Q: The target is the S4 domain-containing protein YaaA, from the Terrabacteria group: MKTIYIHSEYITLGQLLKFAGIIRNGGEAKSYLATHEVKVNGEFDNRRGRKLRDGDQVFIDNKDFLIKNNVCTE

The starting antibody Fv, numbered sequentially along each chain: VH: DVQLQESGPSLVKPSQTLSLTCSVTGDIDPDEYWSWIRKFPGNRLEYMGYVLPDGDAQYNPSLKSRISITRDTSKNQYYLDLNSVTTEDTATYYCANEELDYWGQGTLVTVSA VL: DIVLTQSPATLSVTPGNSVSLSCRASQSVLENLHWYQQKSHESPRLLIKAADELESGIPSRFSGSGSGTDFTLSINSVETEDFGMYFCQQDVGVLSTFGGGTKLEIK

Predicted structure:
């Protein structure tokens, strides 16, 4: 499981794909999410605008991600 | 493909609120967020912020106390409000899609007494 | 905030010669670095996305390279229509940022 540290209240699923290097640009996000299973906290959710907050777990194509808010550790 | 067009006043007095509208037509992606960007007279670009499909927005920290970006889903219109403007806010204002590959034509807003 | 530093600020070139424009990021942006052209009184036009992917309708004399923090836009055999401003833009952060721009002008 890979931890993604964010400095905002949330990031979107589409932003996660870019942050994690799964896609090279946002134009790929729509196609990727249409052809791959994505689970957020164990439930299917392919919405590019899905908000991901501290503690959310995301499963994308056999990869697990944990979202952590890091606002206090700068 | 989408088309974007900015509209609003071209002249605003200091201390007033600058209000612009972005009208979007074409093949609109319901999951896409919509951005406001401005270009200053010295050719510097500043990303101002965006609004998500659900109405939540993210703002440039330098503008956070003065900026509001909102939307009307039924009209496919996106709004920029910038409060307490000064002459330093004189710029050409653009709206654009999430990927910044479609831009409006831009509207010059001059802040002058 | 991810800062993009473009160099040089101004680049003078004789048409027919080739040039390279630099964009350096304050932290890794992976491959999420995009290049725009803006001519006077026009909206920015996307040239290169994802560091090296030529946008549809853009002449093949434009190319991009790099990853991480160091990126280059190359224009092979500059034409008179290429003069104007060039900006890099990152899209890996929550908010996008732009470089300060490079002015390409006739020598």
């Amino acid at each position: 499981m890979k931890t993604i540290y964010i400095h905002s209240e949330y990031i979107t699923l589409g932003q996660l794909l870019k942050f994690a290097g799964i896609i090279r640009n946002g134009g790929e996000a729509k196609s990727y999410l249409a052809t791959h299973e994505v689970k957020v906290n164990g439930e299917f959710d392919n919405r590019r605008g899905r908000k991901l907050r501290d503690g959310d777990q995301v499963f994308i194509d056999n990869k697990d991600f944990l979202i952590k808010n890091n606002v206090c550790t700068e | 493909d989408v088309q974007l067009q900015e509209s609003g006043p071209s002249l605003v007095k200091p201390s007033q609120t600058l209000s612009l509208t972005c009208s979007v037509t074409g093949d609109i992606d319901p999951d896409e967020y919509w951005s406001w960007i401005r270009k200053f007279p010295g050719n510097r670009l500043e990303y101002m912020g965006y609004v998500l499909p659900d109405g939540d927005a993210q703002y440039n920290p330098s503008l956070k106390s003065r900026i509001s970006i909102t939307r009307d889903t039924s009209k496919n219109q996106y709004y920029l409000d910038l409060n307490s403007v000064t002459t330093e806010d004189t710029a050409t204002y653009y709206c654009a899609n999430e990927e910044l590959d479609y831009w409006g034509q831009g509207t010059l807003v001059t802040v002058s007494a | 905030d991810i800062v993009l530093t473009q160099s040089p600020a101004t680049l003078s070139v004789t048409p027919g010669n080739s040039v390279s424009l630099s964009c350096r990021a304050s932290q890794s942006v992976l491959e999420n670095l995009h290049w725009y052209q803006q001519k006077s009184h026009e909206s920015p036009r996307l040239l290169i996305k994802a560091a090296d992917e030529l946008e549809s309708g853009i002449p093949s004399r434009f190319s991009g390279s790099g990853s991480g923090t160091d990126f280059t836009l190359s224009i092979n055999s500059v034409e008179t229509e290429d003069f104007g401003m060039y900006f890099c833009q990152q899209d890996v952060g929550v908010l996008s940022t732009f470089g300060g721009g490079t002015k390409l002008e006739i020598k």

A: All structures here are computed, and each change's effect is inferred from a prediction of the interface rather than measured.

Q: What does heavy D29Q do? This CDR-H1 aspartate forms a salt bridge with target R48.

A: It is predicted to be deleterious. Glutamine hydrogen-bonds to target K30 instead, while heavy E99 picks up R48. The lost charge pairing at position 29 may be the cost.

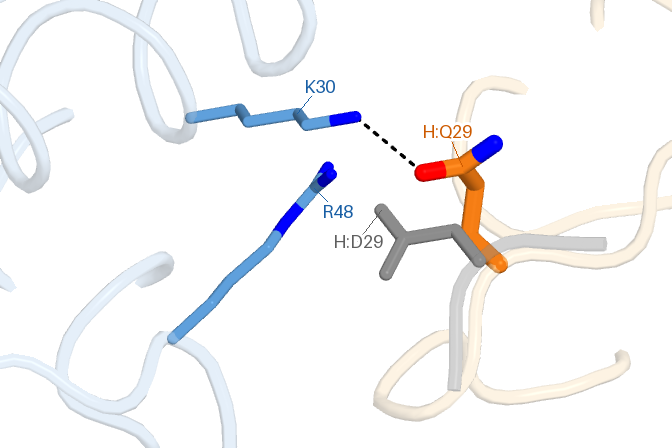
Heavy D29Q near target K30 and R48, with the old side chain gray, the new one orange and target residues blue. These views use one predicted model apiece and draw its polar contacts as dashes; the text goes by what most predictions agree on, which may be fewer bonds.

Q: And heavy E32D, in the same loop? The glutamate only grazes target R48.

A: The predicted effect is neutral. Aspartate forms a salt bridge with R48, but heavy D29 and E98 already pair with that arginine, so another acid may add little.

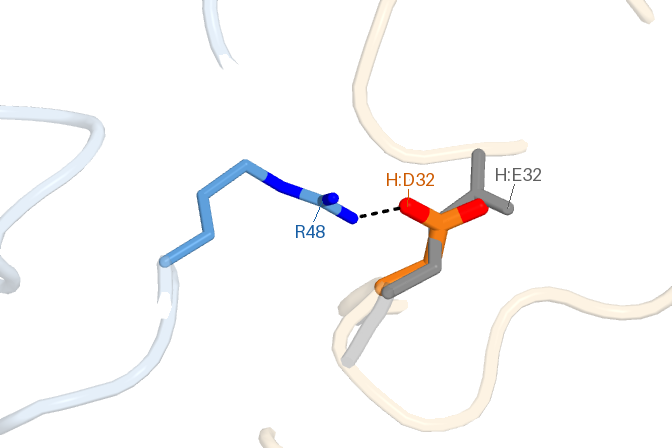
Heavy E32D beside target R48.

Q: What about light D52G, which removes a CDR-L2 salt bridge to target R24?

A: It is predicted to be neutral. Glycine makes no lasting contact, and light E31 also loses its bridge to R24. Light E53 keeps its own, which may suffice.

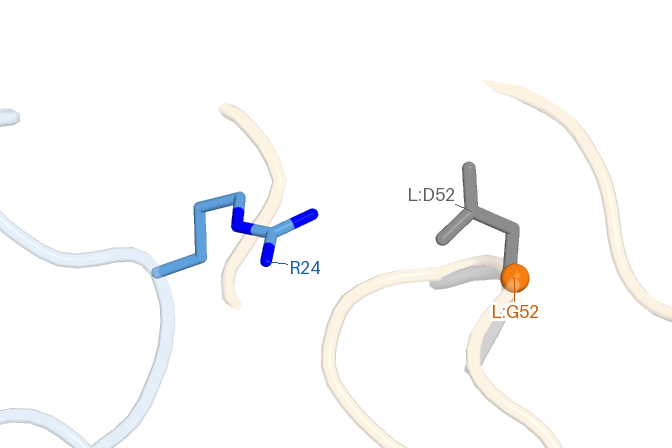
Light D52G beside target R24.

Q: Heavy D29E lengthens the acid that pairs with target R48. How does it fare?

A: The predicted effect is negative. Glutamate packs against target K30 and bridges to it, leaving R48, which heavy E99 again takes up. Since glutamine and glutamate both shift this way, aspartate's short reach seems to matter, beyond charge alone.

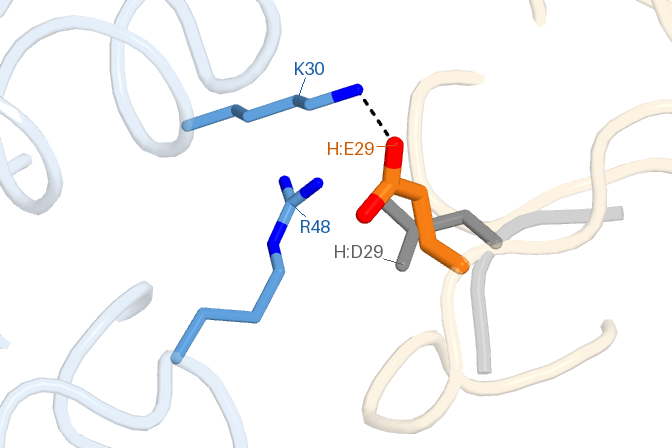
Heavy D29E with target K30 and R48.

Q: What if heavy E98L, in CDR-H3, comes with light D52F? The old residues form salt bridges with target R48 and R24, respectively.

A: The pair is predicted to be strongly deleterious, and no reliable binding arrangement emerges. Light D52 was dispensable earlier, but that leaves open whether the bulky phenylalanine, the loss of heavy E98, or both are responsible.

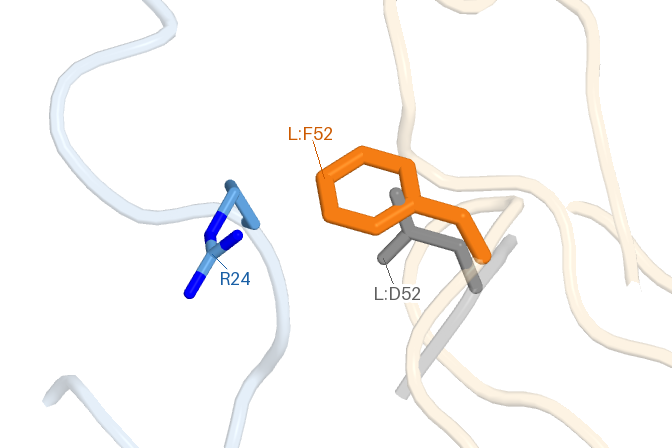
Light D52F beside target R24.

Q: How about heavy E99V? This CDR-H3 glutamate lies against target G26 and G27 and hydrogen-bonds to their backbone.

A: It is predicted to be beneficial, and this design becomes the running best. Valine loses those hydrogen bonds and rests on G26. Glycines leave the helix backbone exposed, and a compact nonpolar group may cover it without the cost of stripping water from a charge. The hydrogen bond from heavy Q58 to target Y10 disappears too, but it also did so in neutral and deleterious designs, so it explains little.

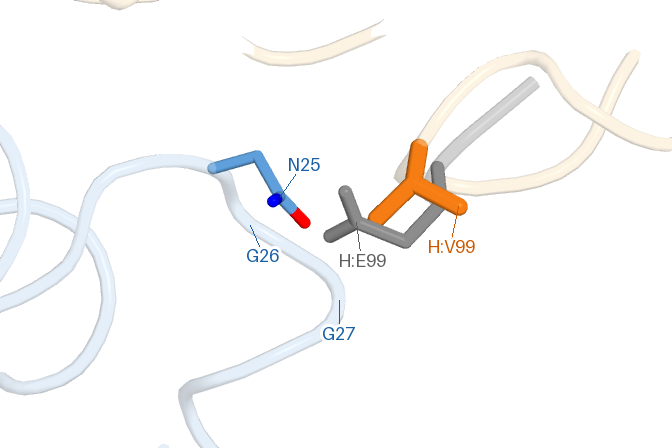
Heavy E99V with target N25, G26 and G27.

Q: On that background, what about heavy D29E with light N32R? Heavy D29 pairs with target R48, and light N32, in CDR-L1, brushes target K18, I23, R24 and N25.

A: The predicted effect is strongly negative, with no dependable placement of the antibody. Heavy D29E was already unfavorable alone. A long, positive arginine near K18 and R24 could add crowding and repulsion, though its share is not isolated.

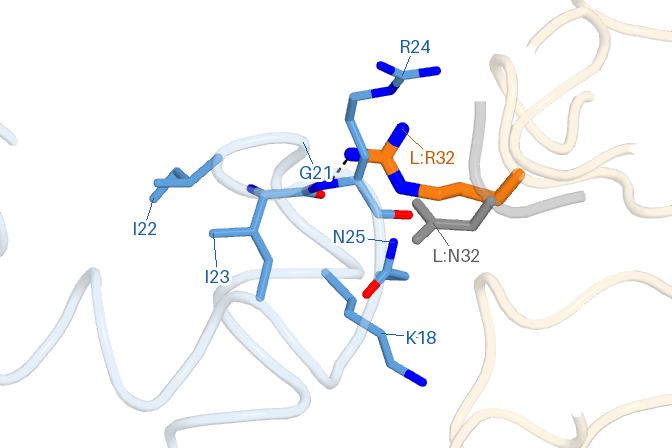
Light N32R among target K18, G21, I22, I23, R24 and N25.

Q: What does light G93L do? This CDR-L3 glycine has no persistent contact with the target.

A: It is predicted to be deleterious. Leucine packs against target F19, so the contacts do not explain the result. The loop may accommodate a bulky residue poorly here.

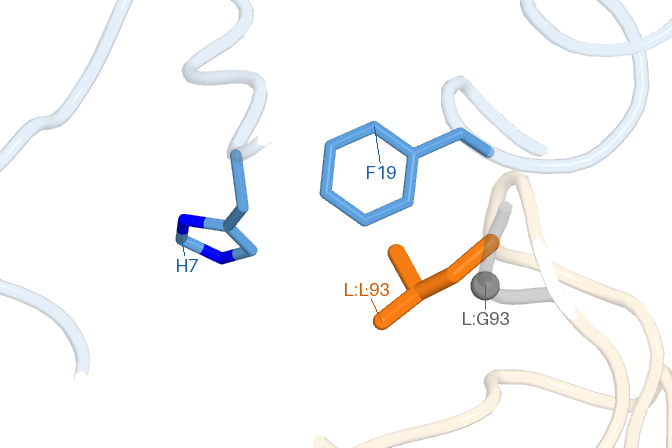
Light G93L near target H7 and F19.

Q: And heavy E32K with light N32L? The glutamate skims target R48, and the asparagine lightly meets target K18, I23, R24 and N25.

A: Together they are predicted to be strongly deleterious, leaving the complex's arrangement uncertain. Lysine may repel R48, and leucine may suit its largely polar surroundings poorly. Either or both could be the cause.

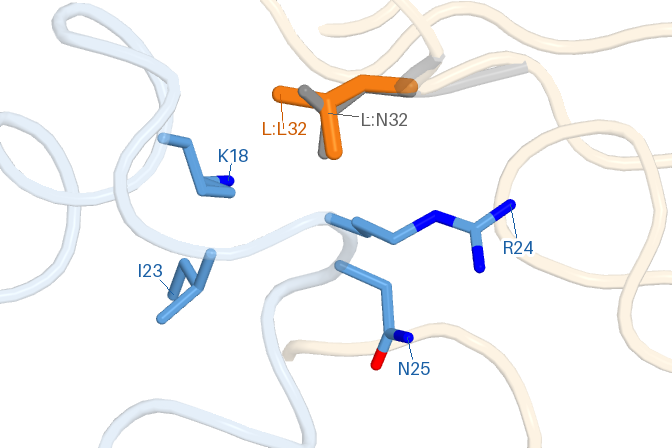
Light N32L, overlaid on the earlier design's pose, with target K18, I23, R24 and N25.

Q: Light H34, in CDR-L1, packs against target N25. What happens with light H34L?

A: The predicted effect is positive, and the change joins heavy E99V in the running best. Leucine hardly reaches N25, while light K49, a framework residue, now packs against it. Packing loosens between light E53 and target R24, and between light V92 and target F19. Removing the ring may let its neighbors settle better, but the contacts give no clear reason.

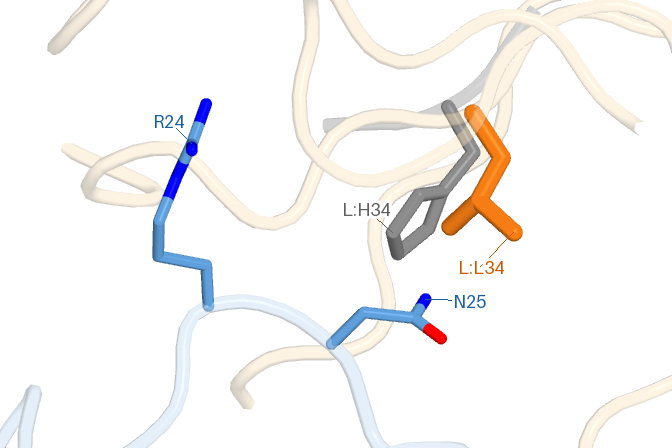
Light H34L near target R24 and N25.

Q: What about heavy D31Y with light N32F? The CDR-H1 aspartate grazes target R48, and the asparagine now rests against target R24.

A: The predicted effect is strongly negative. Tyrosine packs on target R47 and R48, and phenylalanine on target K18, R24 and N25, so added contact is no guarantee of improvement. Rings may suit these charged patches poorly. Every design replacing light N32 has fared badly, but each also carried another change.

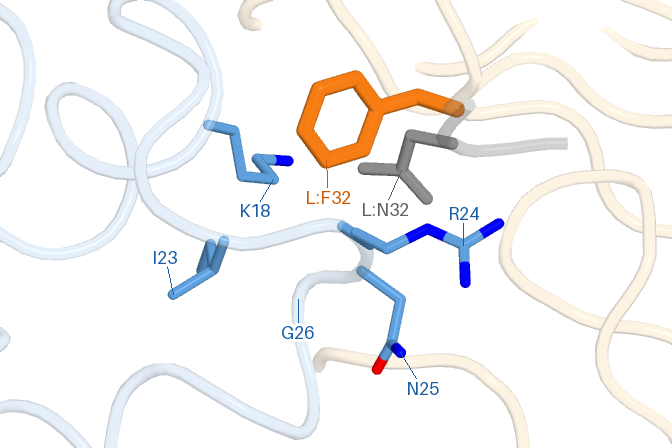
Light N32F among target K18, I23, R24, N25 and G26.

Q: Heavy L52, in CDR-H2, lies against target Y10. How does heavy L52F fare?

A: It is predicted to be neutral and is not kept. Phenylalanine holds Y10 and also reaches target T12. There seems to be room for a ring, with no clear reward.

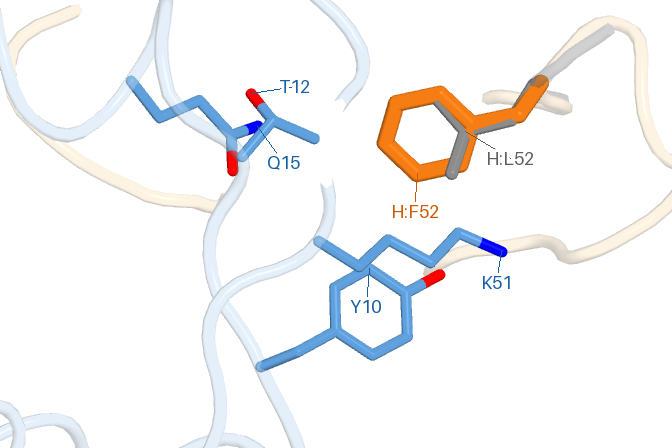
Heavy L52F with target Y10, T12, Q15 and K51.

Q: And light G93S, where the glycine now just brushes target K18?

A: The predicted effect is neutral, so glycine stays. Serine grazes target F19, while light D91 gains packing on K18 and light V94 on F19. Set beside the leucine result, this suggests that the position tolerates a small side chain.

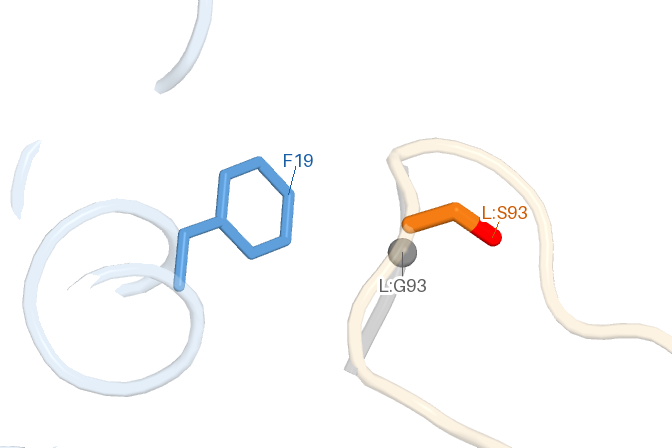
Light G93S beside target F19.

Q: What does light L30A do? This CDR-L1 leucine makes only slight contact with target K18, F19 and G21.

A: It is predicted to be deleterious. Alanine has no stable contact with the target. The leucine may contribute more than its light touch suggests, by covering that patch or supporting its own loop.

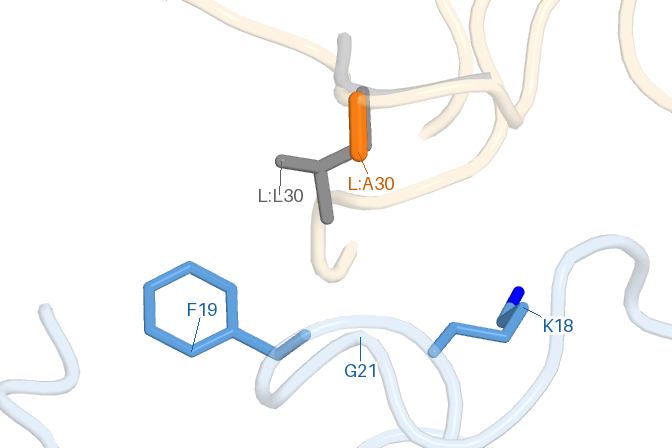
Light L30A near target K18, F19 and G21.

Q: What about heavy L52F with light V92I? The leucine packs on target Y10, and the CDR-L3 valine only skims target K18 and F19.

A: The pair is predicted to be beneficial, and both changes enter the running best. Phenylalanine again covers target Y10 and T12, and isoleucine packs against F19. Heavy L52F alone was neutral on this background, which points to isoleucine's extra carbon closing a gap, though the changes may work together.

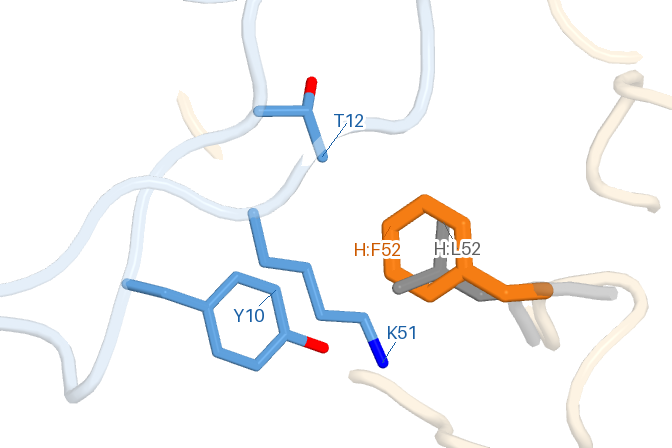
Heavy L52F with target Y10, T12 and K51.

Q: Which design is best overall?

A: The one carrying heavy E99V and L52F with light H34L and V92I. Its interface is confidently modelled and predicted to be far better than the starting one.

Its sequence: VH: DVQLQESGPSLVKPSQTLSLTCSVTGDIDPDEYWSWIRKFPGNRLEYMGYVFPDGDAQYNPSLKSRISITRDTSKNQYYLDLNSVTTEDTATYYCANEVLDYWGQGTLVTVSA VL: DIVLTQSPATLSVTPGNSVSLSCRASQSVLENLLWYQQKSHESPRLLIKAADELESGIPSRFSGSGSGTDFTLSINSVETEDFGMYFCQQDIGVLSTFGGGTKLEIK

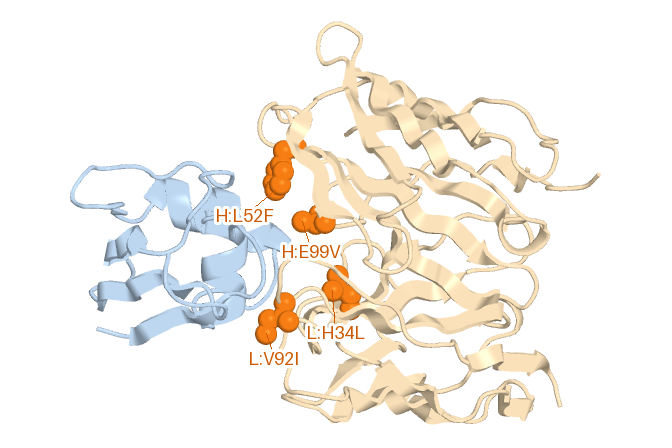
The final complex, with the target pale blue, the binder pale orange and side chains that differ from the start as orange spheres.

Q: What does this target want from a binder?

A: The predictions favor acids facing its basic residues. Heavy D29, where the short aspartate is preferred, pairs with target K30 and R48, and heavy E98 with R48. Heavy D54 and D56 meet target K51, light D91 meets target K18, and light E31, D52 and E53 surround target R24, although D52 appears dispensable. Heavy Y50 and Q58 hydrogen-bond to target Q15 and Y10. Several of these positions were never varied.

Between the charges, the predictions favor modest nonpolar side chains: valine at heavy 99 over target G26, isoleucine at light 92 against target F19, and leucine at light 30 and 34. Leucine or phenylalanine suits heavy 52 against target Y10.

They disfavor lengthening heavy D29, trimming light L30 and adding bulk at light G93. On the weaker evidence of paired changes, they also argue against replacing light N32 or heavy E98, and against putting positive charges or large rings beside target R24 and R48.